# A nanobody against a DUF4259 domain-containing protein

The target was a DUF4259 domain-containing protein from Bacteroidota.

Target sequence: MGTWSYKALDSDNGLDVIDFIEEYVSSKYPTLESIELNLWDLIVAMKEGDLLGESFEYVDFLFDNSAIALAELYFMFMDHGVIDYESDDDNLNLKKRIKSLTVNSDALEFMLHCLTDIKEGKPDMDGEEREILEIWEDSPEWKEHLNSLIVRLNNEIAKKSNS

Starting nanobody, numbered sequentially along the chain: QVQLVESGGGLVQPGGSLRLSCAASGFRFKPRRFNWYRQVPGQGLEWVTSIGFFGNAKYADSVKGRFTVSRDNPKSTVSLQMNSLKPEDTGVYYCMARLFGSREGEHWGQGTQVTVSS

Structure prediction before any mutation:
Amino acid sequence: MGTWSYKALDSDNGLDVIDFIEEYVSSKYPTLESIELNLWDLIVAMKEGDLLGESFEYVDFLFDNSAIALAELYFMFMDHGVIDYESDDDNLNLKKRIKSLTVNSDALEFMLHCLTDIKEGKPDMDGEEREILEIWEDSPEWKEHLNSLIVRLNNEIAKKSNS
Amino acid sequence: QVQLVESGGGLVQPGGSLRLSCAASGFRFKPRRFNWYRQVPGQGLEWVTSIGFFGNAKYADSVKGRFTVSRDNPKSTVSLQMNSLKPEDTGVYYCMARLFGSREGEHWGQGTQVTVSS
Repeated sequence: MGTWSYKALDSDNGLDVIDFIEEYVSSKYPTLESIELNLWDLIVAMKEGDLLGESFEYVDFLFDNSAIALAELYFMFMDHGVIDYESDDDNLNLKKRIKSLTVNSDALEFMLHCLTDIKEGKPDMDGEEREILEIWEDSPEWKEHLNSLIVRLNNEIAKKSNS
Repeated sequence: QVQLVESGGGLVQPGGSLRLSCAASGFRFKPRRFNWYRQVPGQGLEWVTSIGFFGNAKYADSVKGRFTVSRDNPKSTVSLQMNSLKPEDTGVYYCMARLFGSREGEHWGQGTQVTVSS
């Protein structure tokens, strides 16, 4: 398994998510100007590309790890103001290109739903135990990380409900 | 079960054309970047081209302008149109995708032979 920490982004699949986002940004915004990334539009593109599947019935490791990676990227931006991934090709340089990120209730609720299903052990697309739980069952750091992301997503949703 | 199956190779004269196909199964096709590699006699494995979900293609300098990669997401196939073929394009052409999770690693087809000779 190609991972180097408990974070979904610190994995070979995490790098694939980054590659997908780089291609999405360069395809949708062909000029080199800074952009506002709409998170729901990105989620829809990831679902159309089967990184997130079009239904919960097609849930596998790729789906779960991609959903966690998306939440990690959202909070990376909220915490640091950047998506901290660079590329020698300026068209693919997310750190330089993404200067703002918009999020709506649909995006937040989608991410919360996905991560909550992982935490609760909802069966995968074949009715079996989710592969990501088998991989991380002995990691308290991973479980704490997942719980932290869920708590933070709940807080973001609560803020929008009160506004 | 993960499978990549190349087809469409053959014998062609210099200046001719061939169209290779890679049929993929056993994994989610759409999110994957697909690669074509070739094994040229007397040389190592050489990257030829890649294509992502959005159709963004990259090419090795040696094939740029002559080769066109495309994908058909509904049919789970990747194609390589090879025009203006040269004897140095002779080799075994492989389709490759990298997967993660329990199927982690680079997955290669068996390859298809392309021979450019008069």

All structures and effects on binding described here were computed, and none was checked by experiment.

## The aromatic pair of CDR2

Against the starting sequence, Phe54→Arg was predicted to give a poorer binder. The phenyl ring had rested against the target's Phe20, Glu23, Tyr24 and Ser27, and the variant could not be placed reliably on the target. Although the target is rich in acids, this patch is partly aromatic and probably suited a flat, nonpolar ring better than a charged chain.

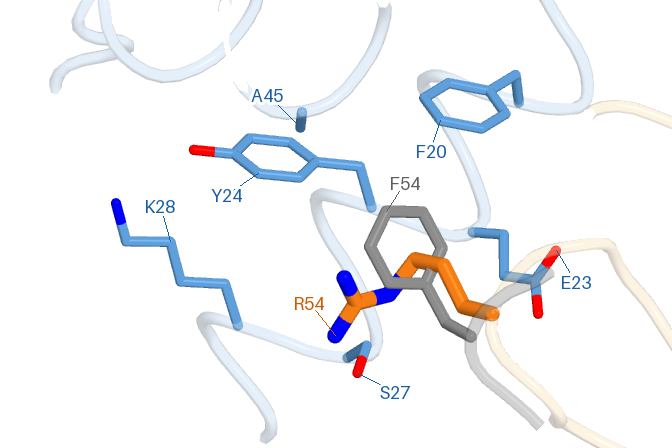
Phe54→Arg, overlaid on the earlier pose near target Phe20, Glu23 and Tyr24, with the old side chain gray, the new one orange and target residues blue. Here and below, any dashes link polar atoms that lie close in one sampled model; only those that persist from model to model count as bonds in the text.

For the Phe53→Trp variant, predicted affinity declined. Phe53 had lain against the target's Phe20, Glu48 and Gly49, with its backbone hydrogen-bonded to Glu23. Tryptophan kept the aromatic character but left the binding mode uncertain, perhaps because its larger ring did not fit so near the target's main chain.

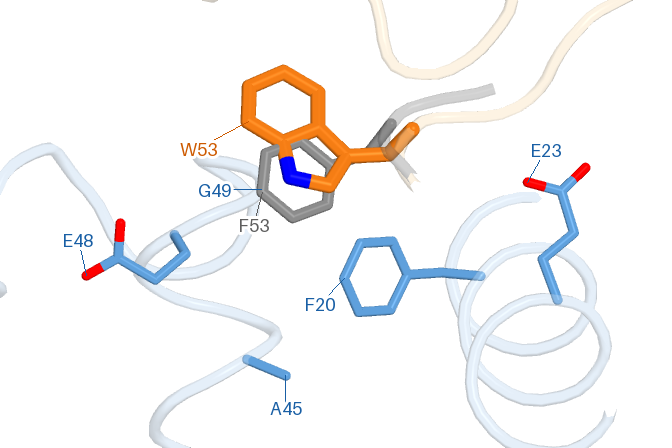
Phe53→Trp beside target Phe20, Glu23, Glu48 and Gly49.

## Across the three binding loops

Following Arg28→Tyr, Pro31→Asp, Arg98→Asn and Ser102→Asn together, the target was expected to be bound less well than by the parent sequence, the best design so far. Arg28 and Arg98 had formed salt bridges with the target's Asp60 and Asp12, respectively. Pro31 had nestled against target Gly49, Asp50, Leu51 and Leu62, and Ser102 had hydrogen-bonded to target Glu131. No dependable complex emerged. Removing positive charges and adding a negative one plausibly hurt on so acidic a surface, though no single change could be blamed.

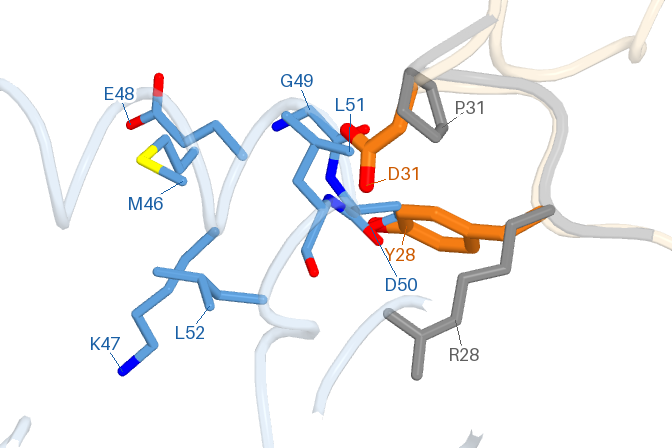
Arg28→Tyr and Pro31→Asp, overlaid on the earlier pose near target Gly49, Asp50 and Leu51.

In the next step, Gly52→His came out behind the parent sequence in the prediction. The glycine had only grazed the target's Glu23, and the histidine variant had no clear placement. A ring here may have crowded the loop that presents the binder's Phe53 and Phe54.

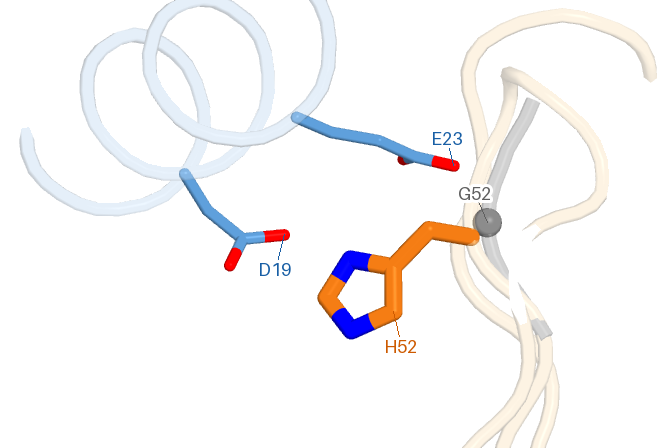
Gly52→His, overlaid on the earlier pose near target Asp19 and Glu23.

The computed verdict on Phe100→Glu was that it was detrimental. This CDR3 phenylalanine had covered the target's Asp12, Asn13, Asp16 and Phe61. Glutamate would have brought a carboxylate among the aspartates, and repulsion is a likely reason why no trustworthy complex was obtained.

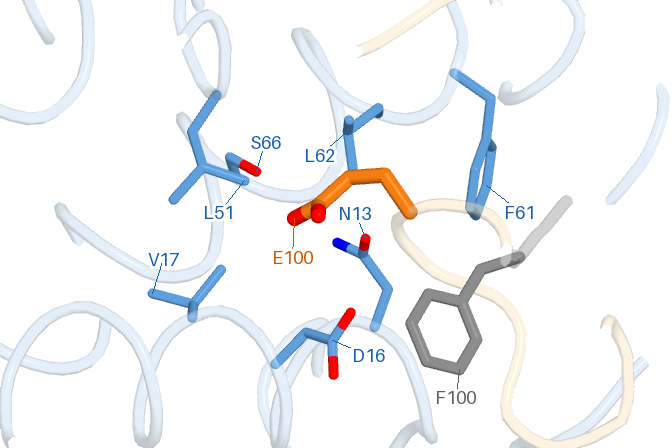
Phe100→Glu, overlaid on the earlier pose near target Asn13, Asp16 and Phe61.

Relative to the parent sequence, the combination of Phe53→Thr, Phe54→Tyr, Gly55→Asn and Gly101→Leu was predicted to weaken binding. Both phenylalanines had leaned on the target's Phe20, while Gly55 had brushed target Glu23 and Gly101 had brushed target Phe61 and Glu131. The variant's position on the target was unresolved. Lost nonpolar contact or stiffer loops could have been responsible, but the effects could not be separated.

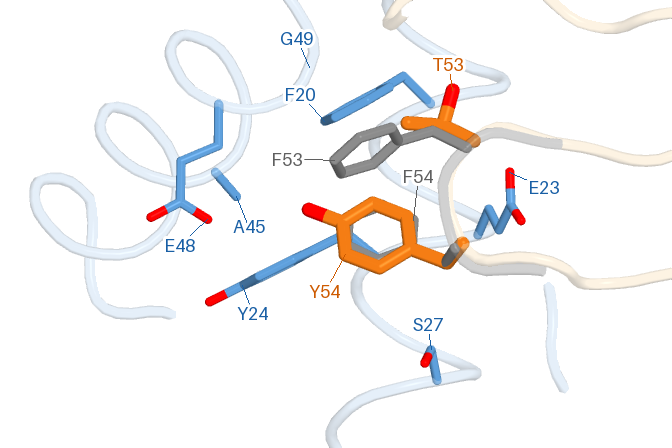
Phe53→Thr and Phe54→Tyr, overlaid on the earlier pose near target Phe20, Glu23 and Tyr24.

With Phe54→Lys, the modelled affinity fell. As with arginine, the ring that had met the target's Phe20 and Tyr24 was gone, and no convincing arrangement replaced the original. The nearby target Glu23 was apparently not enough to make a positive charge worthwhile here.

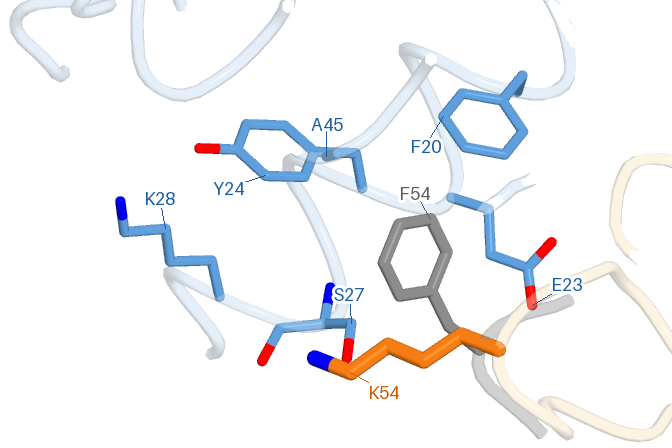
Phe54→Lys, overlaid on the earlier pose near target Phe20, Glu23, Tyr24 and Ser27.

## The acidic patches facing CDR1 and CDR3

After Arg28→Gln, the target was predicted to be held more weakly than by the parent sequence. Besides its salt bridge to the target's Asp60, the CDR1 arginine had hydrogen-bonded to the backbone of Asp50 and lain along Asp50 and Tyr58. The variant gave no reliable binding geometry. Glutamine can donate hydrogen bonds but cannot form a salt bridge, which suggested that the charge mattered.

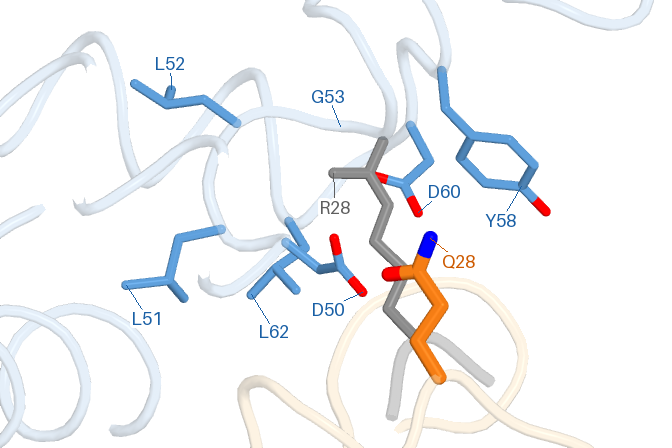
Arg28→Gln beside target Asp50, Tyr58 and Asp60.

When Phe100→Val was modelled, it came out about level with the parent sequence and was not carried forward. Valine still touched the target's Asp12, Asn13 and Phe61 but no longer reached Asp16. Elsewhere, the binder's Arg28 gained a salt bridge to target Asp50 and a contact with Leu62, which may have offset the loss. An aromatic ring did not appear essential at position 100.

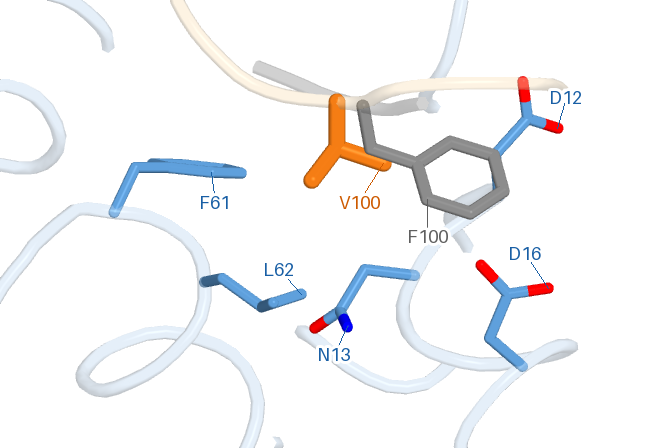
Phe100→Val beside target Asp12, Asn13, Asp16 and Phe61.

Taken together, Arg28→Pro, Phe53→Tyr, Phe54→Leu and Gly101→Ile were predicted to be harmful. The step removed the charge that had paired with the target's Asp60, altered both rings on target Phe20, and added bulk where glycine had skimmed target Phe61 and Glu131. The complex became ill-defined, and any of these changes could have contributed.

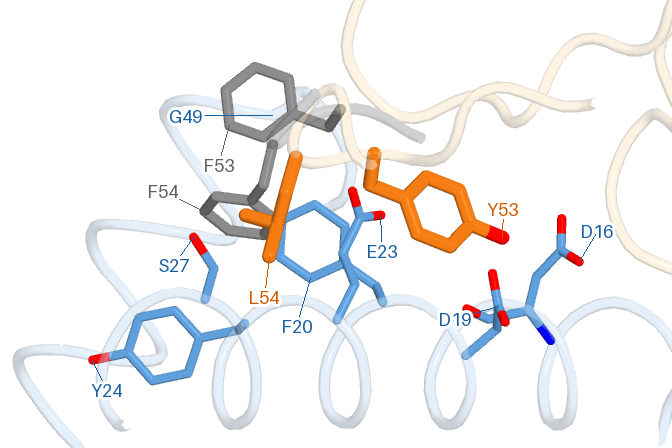
Phe53→Tyr and Phe54→Leu, overlaid on the earlier pose near target Phe20, Glu23 and Tyr24.

Against the parent sequence, Arg28→Lys was predicted to make a better binder, and the variant became the new parent. Lysine kept the salt bridge with the target's Asp60 while giving up arginine's contacts with Asp50 and Tyr58. Set beside the glutamine result, this pointed to positive charge as the useful feature. The contacts did not explain why lysine surpassed arginine.

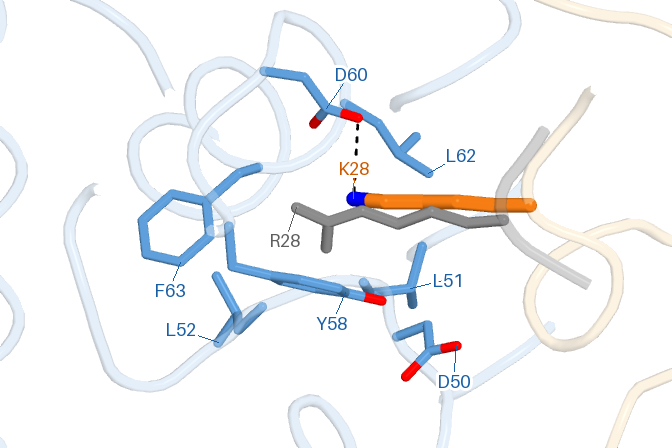
Arg28→Lys beside target Asp50, Tyr58 and Asp60.

## The loops around target Glu23, Phe61 and Asp60

For the Gly55→Ile variant, predicted affinity dropped sharply. In the parent sequence, now carrying Lys28, the backbone of Gly55 hydrogen-bonded to the target's Glu23. With isoleucine, the binder could not be positioned with any certainty. Glycine can adopt backbone angles that are costly for a β-branched residue, so the change may have distorted the CDR2 turn.

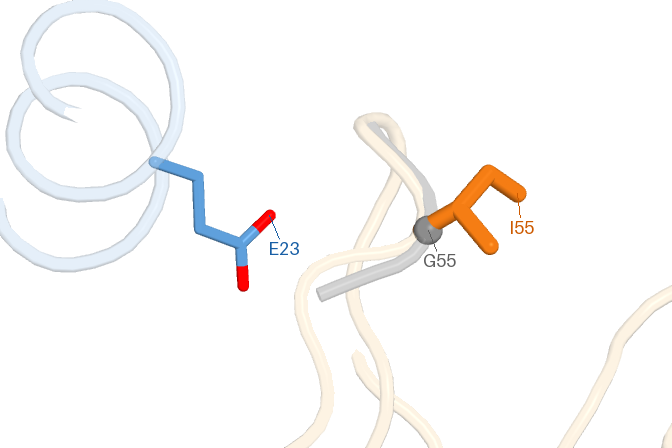
Gly55→Ile beside target Glu23.

Following Phe100→Leu, the target was expected to be bound worse than by the parent sequence. Leucine touched the same target residues as phenylalanine had: Asp12, Asn13, Asp16 and Phe61. The contacts therefore did not account for the decline, and since the smaller valine had been tolerated in the earlier parent, size alone was an unlikely cause.

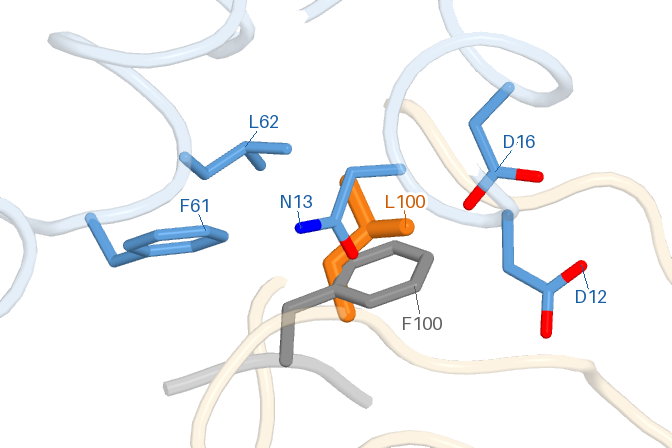
Phe100→Leu beside target Asp12, Asn13, Asp16 and Phe61.

Modelled on its own, Phe29→Arg fell behind the parent sequence. Phe29 had made no lasting contact with the target. The arginine formed a salt bridge with target Asp60, hydrogen-bonded to the backbone of Asp50, and lay against Asp50, Tyr58 and Leu62.

The binder shifted, however. Its Lys28 lost the bridge to Asp60, and its Pro31 left target Gly49 and Asp50. There were also gains, as binder Lys30 hydrogen-bonded through its backbone to Asp50, Arg32 paired with target Asp19, and Phe100 reached target Phe20. The new arginine seemed to have taken over a partner from Lys28, in a rearrangement that cost more than it returned.

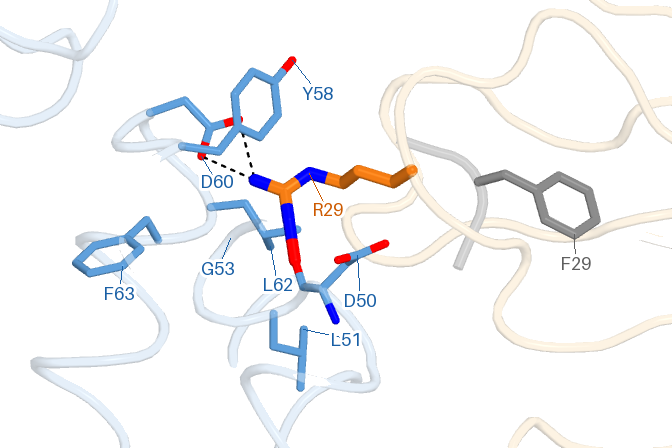
Phe29→Arg beside target Asp50, Tyr58, Asp60 and Leu62.

Phe53→Trp, now made in the parent sequence carrying Lys28, was predicted to be strongly detrimental. Phenylalanine had again been seated against the target's Phe20, Glu48 and Gly49, and tryptophan again left no credible complex. A loss in both backgrounds supported the idea that space at this site was limited.

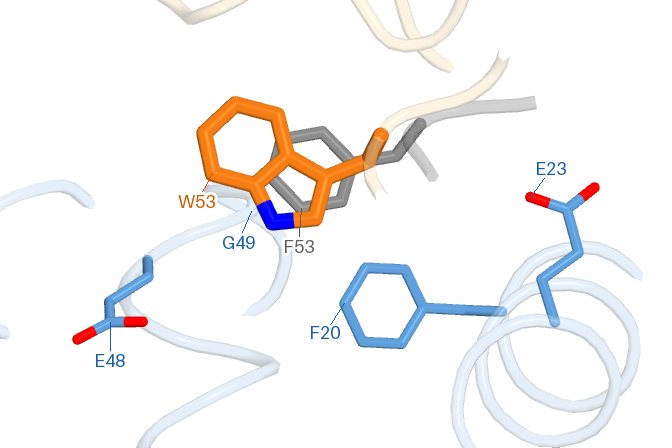
Phe53→Trp beside target Phe20, Glu23, Glu48 and Gly49.

## CDR3 and the target helix around Asp16

Compared with the parent sequence, Phe29→Arg, Phe100→Gly, Gly101→Arg and Arg103→Gly together were predicted to yield a better binder, and all were carried forward. Gly100 gave up the ring's contacts and only skirted the target's Asp16. Arg101, replacing a glycine that had scarcely met the target, stretched along target Asp12, Leu15 and Asp16, hydrogen-bonded to Asp16 through its backbone, and formed a salt bridge with Asp19. Position 103 made no persistent contact before or after.

The binder shifted here too. Arg29 again engaged target Asp50, Asp60 and Leu62, while Lys28 lost its salt bridge and Pro31 left target Gly49 and Asp50. Binder Lys30 gained a salt bridge and a backbone hydrogen bond to target Asp50, and Arg32 bonded to the backbone of target Asp16. Because Arg29 alone had been unfavorable, the predicted gain evidently needed at least part of the CDR3 remodelling. Arg101 was a plausible contributor, perhaps given room by Gly100, but no variant isolated it.

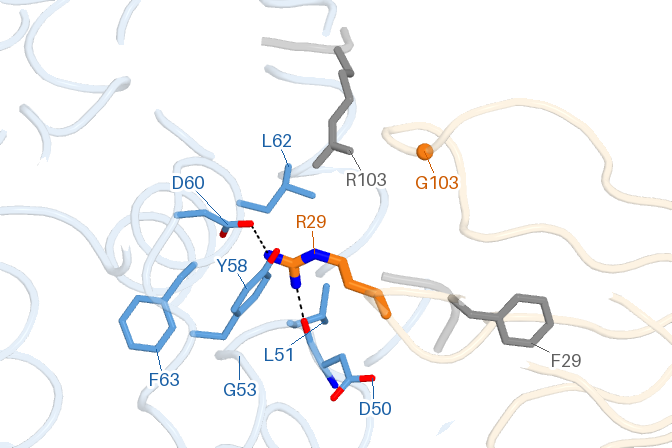
Phe29→Arg and Arg103→Gly, from the combined variant, with target Asp50, Tyr58, Asp60 and Leu62.

For the Arg98→Asp variant, predicted affinity improved, and the change was kept. Arg98 had paired with the target's Asp12 in the starting design, but in the current parent sequence it had no stable target contact, and neither did the aspartate. Elsewhere, binder Lys28 regained its salt bridge to target Asp60, while Lys30 lost its close packing against target Asp50. The effect was presumably indirect, perhaps through the shape of the arginine-rich loops, and the contacts did not establish a mechanism.

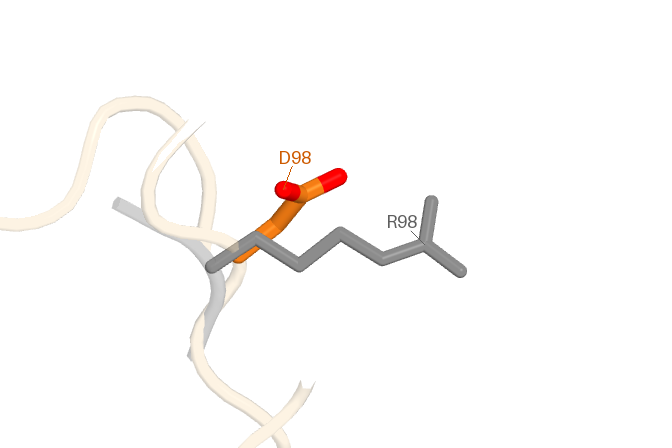
Arg98→Asp, with no target residue near enough to be drawn.

## The assembled interface

That variant was the best design overall. It carried Arg28→Lys, Phe29→Arg, Arg98→Asp, Phe100→Gly, Gly101→Arg and Arg103→Gly, had a confidently modelled interface, and was predicted to bind far better than the starting nanobody.

Final sequence: QVQLVESGGGLVQPGGSLRLSCAASGFKRKPRRFNWYRQVPGQGLEWVTSIGFFGNAKYADSVKGRFTVSRDNPKSTVSLQMNSLKPEDTGVYYCMADLGRSGEGEHWGQGTQVTVSS

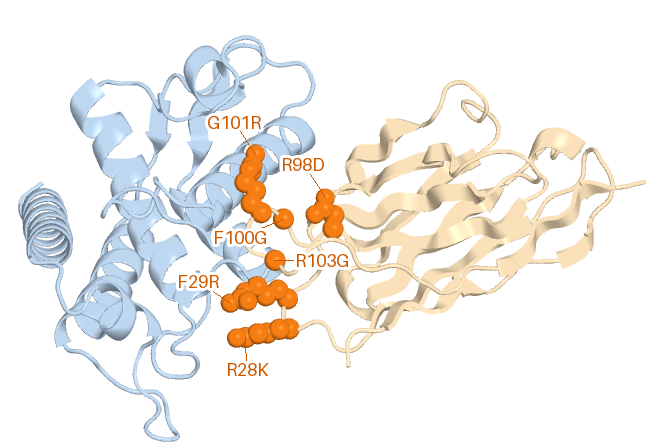
The final complex, with the target pale blue, the binder pale orange and the side chains that differ from the start as orange spheres.

The predictions favored a compact aromatic contact flanked by positive charges. In CDR2, Phe53 and Phe54 shared the target's Phe20, with Phe53 extending to Glu48 and Gly49 and Phe54 to Tyr24, Ser27 and Ala45. Phenylalanine was the preferred side chain tried at both positions, and glycine at the neighboring positions 52 and 55.

In CDR1, the predictions favored basic residues facing the target's acids. Lys28 and Arg29 paired with target Asp60, Lys30 with Asp50, and Arg32 and Arg33 with Glu23. In the remodelled CDR3, Arg101 reached target Asp19, and both it and Ser102 hydrogen-bonded to Asp16. Arg29 was favored only in company with the CDR3 changes.

The changes to avoid, by these predictions, were tryptophan at binder position 53, a positive charge at 54, bulk at 52 or 55, loss of the charge at 28, and glutamate or leucine at 100. Charge appeared to matter by location: positive side chains suited positions that reached a target carboxylate, while aspartate was favored at position 98 once it lay out of contact with the target.